Engineer: The target is human ENPP4: LPPKLLLVSFDGFRADYLKNYEFPHLQNFIKEGVLVEHVKNVFITKTFPNHYSIVTGLYEESHGIVANSMYDAVTKKHFSDSNDKDPFWWNEAVPIWVTNQLQENRSSAAAMWPGTDVPIHDTISSYFMNYNSSVSFEERLNNITMWLNNSNPPVTFATLYWEEPDASGHKYGPEDKENMSRVLKKIDDLIGDLVQRLKMLGLWENLNVIITSDHGMTQCSQDRLINLDSCIDHSYYTLIDLSPVAAILPKINRTEVYNKLKNCSPHMNVYLKEDIPNRFYYQHNDRIQPIILVADEGWTIVLNESSQKLGDHGYDNSLPSMHPFLAAHGPAFHKGYKHSTINIVDIYPMMCHILGLKPHPNNGTFGHTKCLLVDQWCI

The starting nanobody, numbered sequentially like the target, is: EVQLVESGGGVVQPGRSLRLSCAASGFTVSSYWMGWVRQAPGKGLEWIGDIYSGGSRFYNPSLKSLVTISRDDSTNTLYLQMNSLRAEDTAIYYCATGKDFESRGFDYWGKGTLVTVSS

The two are predicted to dock like this:
Amino acid sequence: LPPKLLLVSFDGFRADYLKNYEFPHLQNFIKEGVLVEHVKNVFITKTFPNHYSIVTGLYEESHGIVANSMYDAVTKKHFSDSNDKDPFWWNEAVPIWVTNQLQENRSSAAAMWPGTDVPIHDTISSYFMNYNSSVSFEERLNNITMWLNNSNPPVTFATLYWEEPDASGHKYGPEDKENMSRVLKKIDDLIGDLVQRLKMLGLWENLNVIITSDHGMTQCSQDRLINLDSCIDHSYYTLIDLSPVAAILPKINRTEVYNKLKNCSPHMNVYLKEDIPNRFYYQHNDRIQPIILVADEGWTIVLNESSQKLGDHGYDNSLPSMHPFLAAHGPAFHKGYKHSTINIVDIYPMMCHILGLKPHPNNGTFGHTKCLLVDQWCI
Amino acid sequence: EVQLVESGGGVVQPGRSLRLSCAASGFTVSSYWMGWVRQAPGKGLEWIGDIYSGGSRFYNPSLKSLVTISRDDSTNTLYLQMNSLRAEDTAIYYCATGKDFESRGFDYWGKGTLVTVSS
């Protein structure tokens, strides 16, 4: 039988939620498979960049999705949550579903994963859903399982995306034990139902399943605001993205804008593009603006008003609160194996190996994940 | 021993509603997937829908607006609510579970309860 892989993301699932809340179904999944306790994601620790890094194995500067809000100075195009369909933004890399779709006698399917409703390099999965957050998890799962079970040529790579616990993490904050417990219990119930549905349909024994996330979540507060308007007039710059990593396009001399910002708050780092720390791998793309502002964990950059978010992400990728986890089960994976840390870019070459695909040039290291796989010696 | 006992069948008038029950013993209804299947006279089995441990439900598209599956963990019982019944809904209704997961689909079946829709 051809190798098959289902990649599932629960957005904003912070790694230490596994230790701090009860997940009977996810723990059973892990017990029979593998766990990576921390996945070091890419900076900035936002949804669109990290989902694309998972499926390309590239840092954001290399794949071109550098934030949830972007501006391209050459073409004058703007990217946002509601304006993300132009292939221009996505074409700086080749995601794994495109490579898989182009194989003889194989197809790809997608239920809401970022970028899967866009033709990338003139290729879109044979089966996909246009993004619509109102579509239930059950309907997304129903479509994915139907496509995995009944397609010709067969679907060998499928993605499934769910907006929780990210949405609730923003609304309540990760420290709200009562609300987050309810939300995370619901997610665990969905994971249990996913596994049972795969078993019911006869897919479970021959399907590799990865359950992961793009980033974590940290607590915010009305007591931790950085008011940008108190430091600089709007007329001196164009704001491309605001918090917690602000992207600043100067309208006047860049050094003058930098000097107005550099002492704005002790809770914010101000970087000229060439001074962005090398460890972020976040410099070599024209979509990265000339000045970025990076708030300290839990601080929110605002213009002149209070913030409505009680939780946020996008901070320094060295912060444990920004890290998701990865769990996996299936014929390719060991049973009962726990691994401490991988880089999020390492997931791509591992997936390519499982599917028998030649990876495009990428930033992942196959050796970091080989201990998860039954066909590899772990030395 | 796993047992599934359907009840609530009988004769009912067209346009009315009916709720079937499936009393389970030997396992907990909320731990495994369970479902309903029916067989009309002279016809094959027709899948109605499933419920999973976390409450996710999936239905036959042709029946989706007419039926609801639910369960009560305190009585260990699965339910099938049927609305706007029609003559073609006359069938033997079975509940089933995949408790042991020895094969795809369902491992254990009840003996069924007859529903007759007639004036």

Analyst: All structures and outcomes here are computed predictions, not measurements.

Engineer: What happens with the binder mutations lysine 99 to alanine and arginine 104 to isoleucine?

Analyst: The variant ranks about the same, so the starting design stays. In CDR3, position 99 has no steady contact either way. Ile104 gives up the target's Gly202 and only grazes Met200.

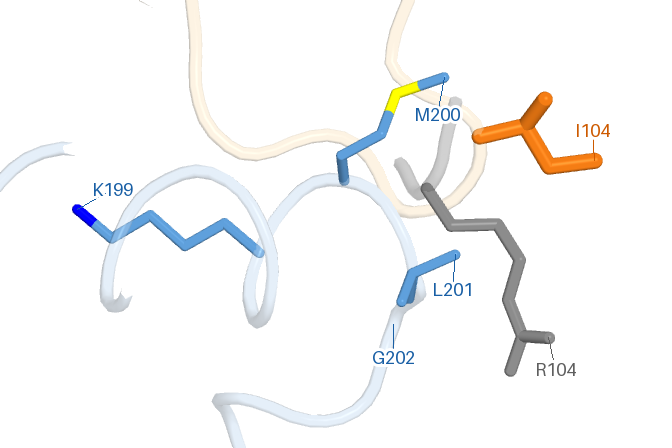
Arginine 104 to isoleucine, with the old side chain gray, the new orange, and target Lys199 to Gly202 blue. Dashes in these pictures mark polar contacts in a single prediction; the text follows the consensus of the predictions, so the two can differ.

Engineer: And tyrosine 32 to asparagine with arginine 104 to tyrosine?

Analyst: The modelled interaction gets weaker. Tyr104 reaches the target's Lys199 and Glu205, but the pose shifts. The binder's Trp33 and Phe101 leave Lys199, and Gly105 loses its backbone hydrogen bond to target Met200, losses that may outweigh the gain.

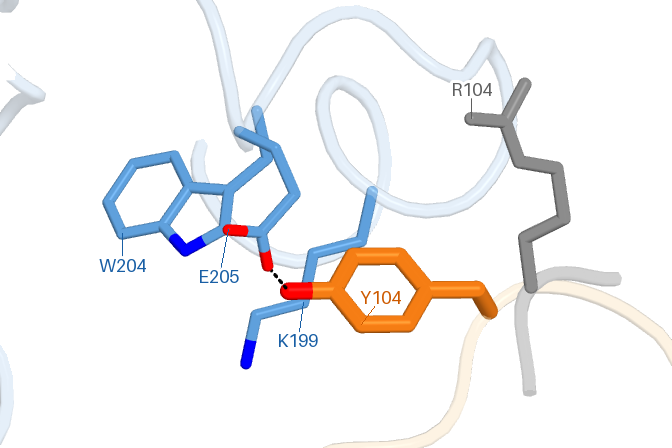
Arginine 104 to tyrosine, poses overlaid, near target Lys199, Trp204 and Glu205.

Engineer: What about tyrosine 52 to histidine?

Analyst: It is far less likely to bind, by the model. In CDR2, Tyr52 lies against the target's helical Asp193, Gln196, Arg197 and Met200, and hydrogen-bonds to Arg197. With histidine no reliable pose emerges, suggesting that the smaller ring cannot cover this patch.

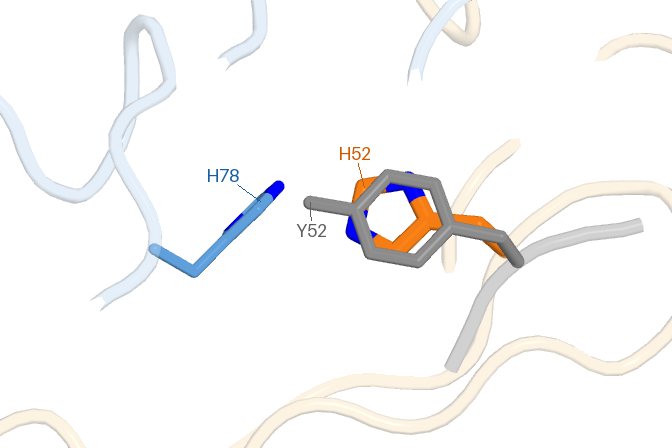
Tyrosine 52 to histidine, poses overlaid, with target His78.

Engineer: Serine 53 to tyrosine, phenylalanine 101 to tyrosine and arginine 104 to isoleucine?

Analyst: This is predicted to bind better and becomes the best design so far. Tyr53 still hydrogen-bonds to the target's Asp193 and Gln196, while adding packing against His25, Asp189, Gly192 and Gln196. Tyr101 meets target Asn28 and Lys199, and Ile104 rests on Lys199 and Met200. As the pose shifts, binder Arg57 gains a salt bridge to Glu138, while binder Asp50 loses one to Arg197. The ring at 53 plausibly fills space that serine leaves empty, though no mutation is isolated.

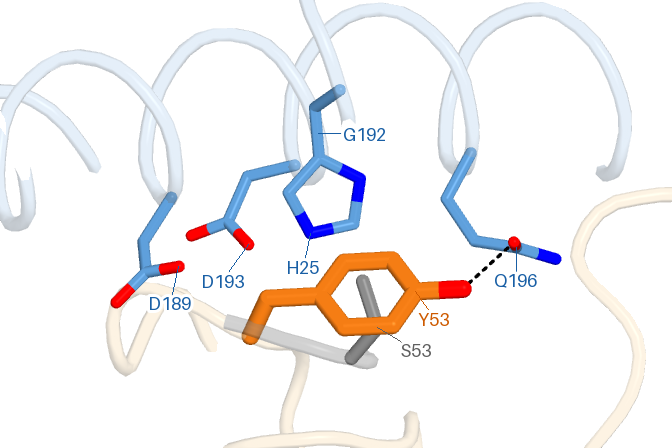
Serine 53 to tyrosine among target His25, Asp189, Gly192, Asp193 and Gln196.

Engineer: From there, tryptophan 33 to serine, tyrosine 53 to arginine and serine 56 to glycine?

Analyst: That ranks far worse, with no dependable pose. It removes Trp33's ring from the target's Gln196 and Met200, Tyr53's packing, and Ser56's hydroxyl bond to target Asp193. Any of these could matter.

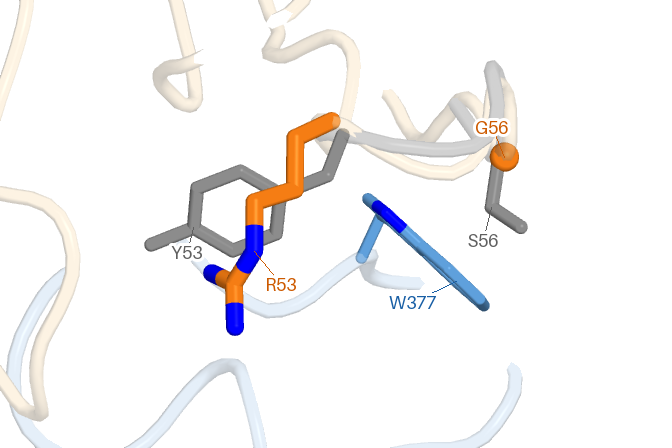
Tyrosine 53 to arginine and serine 56 to glycine, poses overlaid, with target Trp377.

Engineer: Tryptophan 33 to asparagine, tyrosine 53 to histidine, glycine 54 to tyrosine and arginine 57 to tyrosine?

Analyst: Predicted binding is much worse, and the placement is uncertain. Two large packing groups shrink, and Arg57's charge goes. Gly54's backbone bonds to the target's Lys186 and Asp193, so a ring there may also crowd the turn.

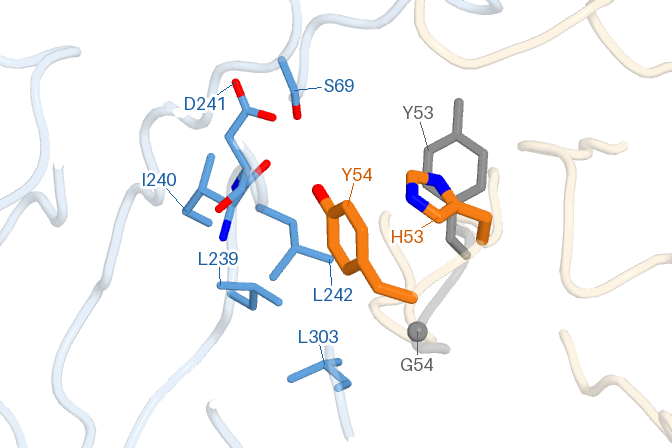
Glycine 54 to tyrosine and tyrosine 53 to histidine, poses overlaid, with target Leu239 to Leu242.

Engineer: How about tyrosine 32 to asparagine, threonine 97 to lysine, glycine 105 to alanine and tyrosine 108 to isoleucine?

Analyst: The modelled interaction gets slightly stronger, and all four carry forward. None touches the target steadily before or after, so contacts don't explain the gain.

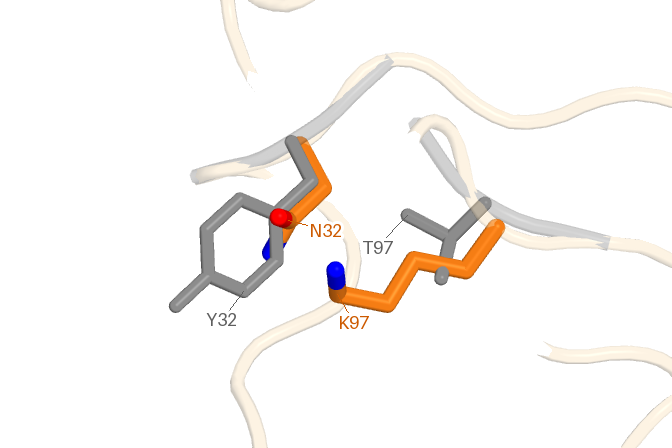
Tyrosine 32 to asparagine and threonine 97 to lysine, with no target residue nearby.

Engineer: Serine 31 to aspartate, glutamate 102 to glutamine and isoleucine 104 to arginine?

Analyst: By the model, binding becomes far less likely, with no trustworthy pose. Glu102's salt bridge to target Lys199 goes, along with Ile104's packing on Lys199 and Met200. Losing both together may loosen CDR3.

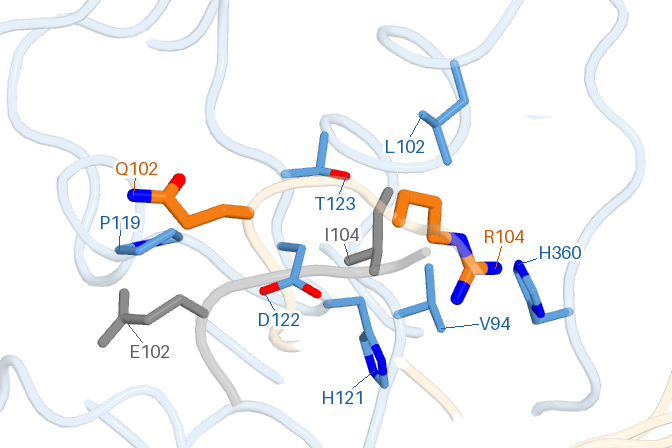
Isoleucine 104 to arginine and glutamate 102 to glutamine, poses overlaid, with target His121 to Thr123.

Engineer: Glycine 35 to serine with isoleucine 104 to leucine?

Analyst: It probably ranks worse and is dropped. Leucine meets the same target residues, Lys199 and Met200, and position 35 has no steady partner, so the contacts offer no explanation.

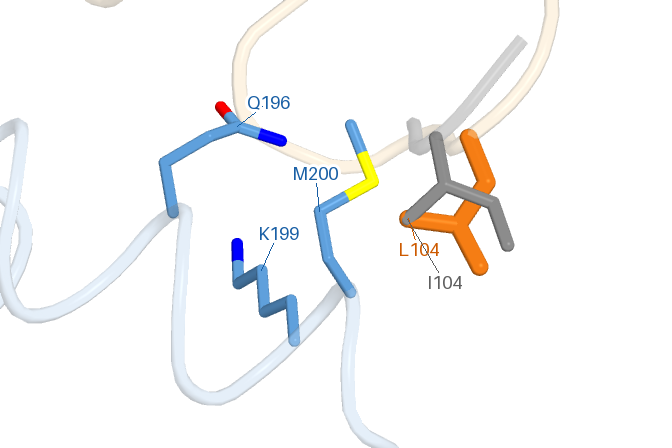
Isoleucine 104 to leucine beside target Gln196, Lys199 and Met200.

Engineer: And glycine 35 to serine with serine 103 to aspartate?

Analyst: The modelled interaction is much weaker, and no pose is convincing. Ser103's backbone bonds to target Gln196. A negative charge beside the binder's Glu102 might disturb that loop, but Ser35 could contribute.

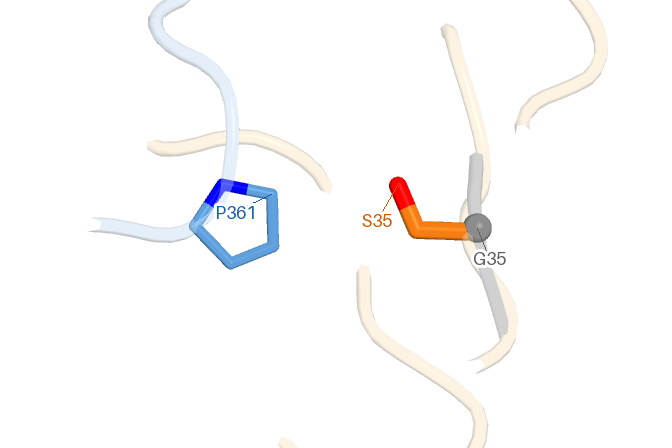
Glycine 35 to serine, poses overlaid, with target Pro361.

Engineer: Serine 31 to aspartate, isoleucine 104 to arginine and isoleucine 108 to histidine?

Analyst: This variant ranks slightly better, making it the best design so far. Arg104 lies against target Met200 and hydrogen-bonds to its backbone, which isoleucine's side chain cannot do. Asp31 brushes target Lys185, and His108 has no steady contact. Asp31 and Arg104 are therefore tolerated here, despite their earlier result alongside Gln102.

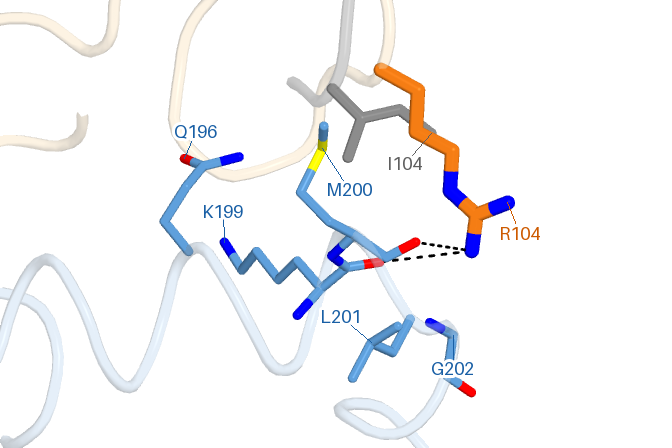
Isoleucine 104 to arginine beside target Gln196 and Lys199 to Gly202.

Engineer: What about glycine 54 to asparagine and phenylalanine 58 to glutamine?

Analyst: It is predicted to bind far worse, without a reliable placement. Phe58 covers the target's Leu141, Asn142 and Arg197, and polar glutamine likely replaces that flat ring poorly. Asn54 may also strain the CDR2 turn.

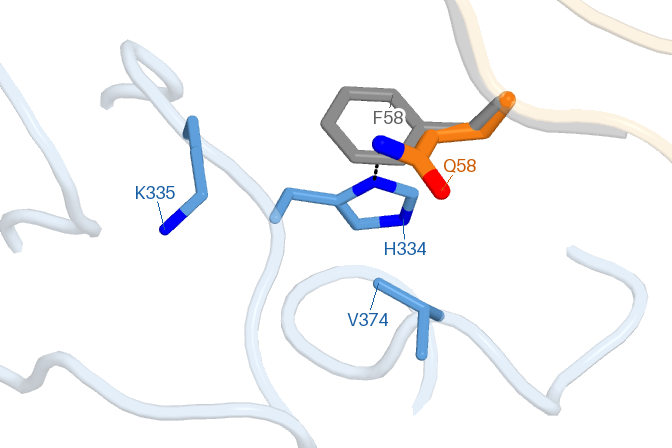
Phenylalanine 58 to glutamine, poses overlaid, with target His334, Lys335 and Val374.

Engineer: Glycine 35 to serine and glutamate 102 to glutamine?

Analyst: Predicted binding is essentially unchanged, so neither is kept. Gln102's backbone bonds to target Gln196, and binder Trp33 gains a hydrogen bond there too. In this design Glu102 only skims target Lys199, which may be why its charge seems dispensable.

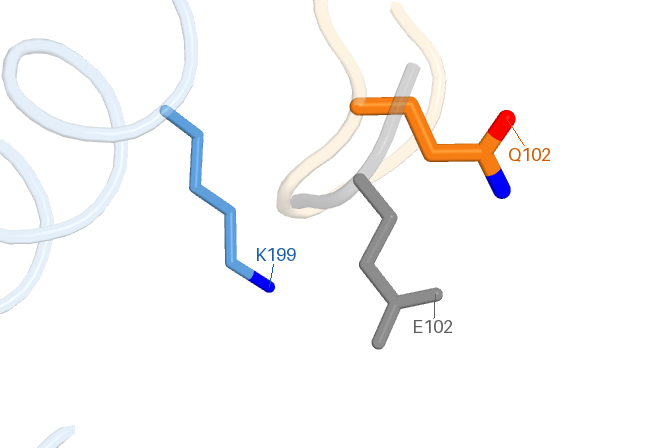
Glutamate 102 to glutamine near target Lys199.

Engineer: Arginine 57 to histidine and serine 103 to glutamine?

Analyst: The pair ranks far worse. His57 hydrogen-bonds to target Glu138, but the salt bridge is gone, and binder Phe58 leaves Leu141 and Asn142 for Leu201. New hydrogen bonds, including Gln103's to target Lys199, apparently don't compensate.

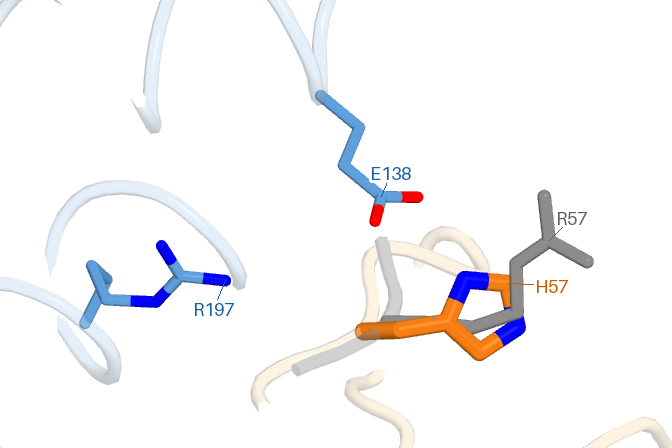
Arginine 57 to histidine beside target Glu138 and Arg197.

Engineer: Which design is best overall?

Analyst: The one carrying Asp31, Asn32, Tyr53, Lys97, Tyr101, Ala105 and His108, with Arg104 restored. It ranks far better than the start, and its predicted interface is moderately confident: EVQLVESGGGVVQPGRSLRLSCAASGFTVSDNWMGWVRQAPGKGLEWIGDIYYGGSRFYNPSLKSLVTISRDDSTNTLYLQMNSLRAEDTAIYYCAKGKDYESRAFDHWGKGTLVTVSS

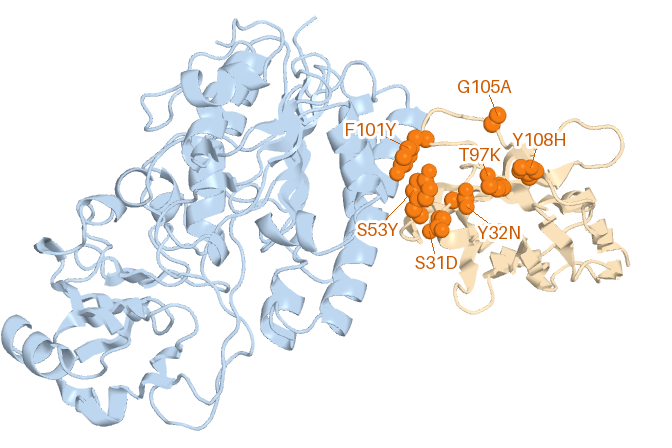
The final complex, with the target pale blue, the binder pale orange and changed side chains as orange spheres.

Engineer: What does this target want from a binder?

Analyst: The predictions favor aromatic rings against its helices: binder Trp33, Tyr52 and Tyr53 around target Gln196, Phe58 on target Leu141 and Arg197, and Tyr101 by target His25 and Asn28. They also favor a compact Gly54, Gly55, Ser56 turn bonding to target Asp193, and positive Arg57 facing target Glu138. Binder position 104 accepts arginine or isoleucine against Met200.

Avoid histidine at 52, the one mutation tested alone. Combined mutations also argue against shrinking the rings at 33, 53 and 58, enlarging Gly54, or replacing Arg57 or Ser103. Extra hydrogen bonds alone do not ensure better predicted binding.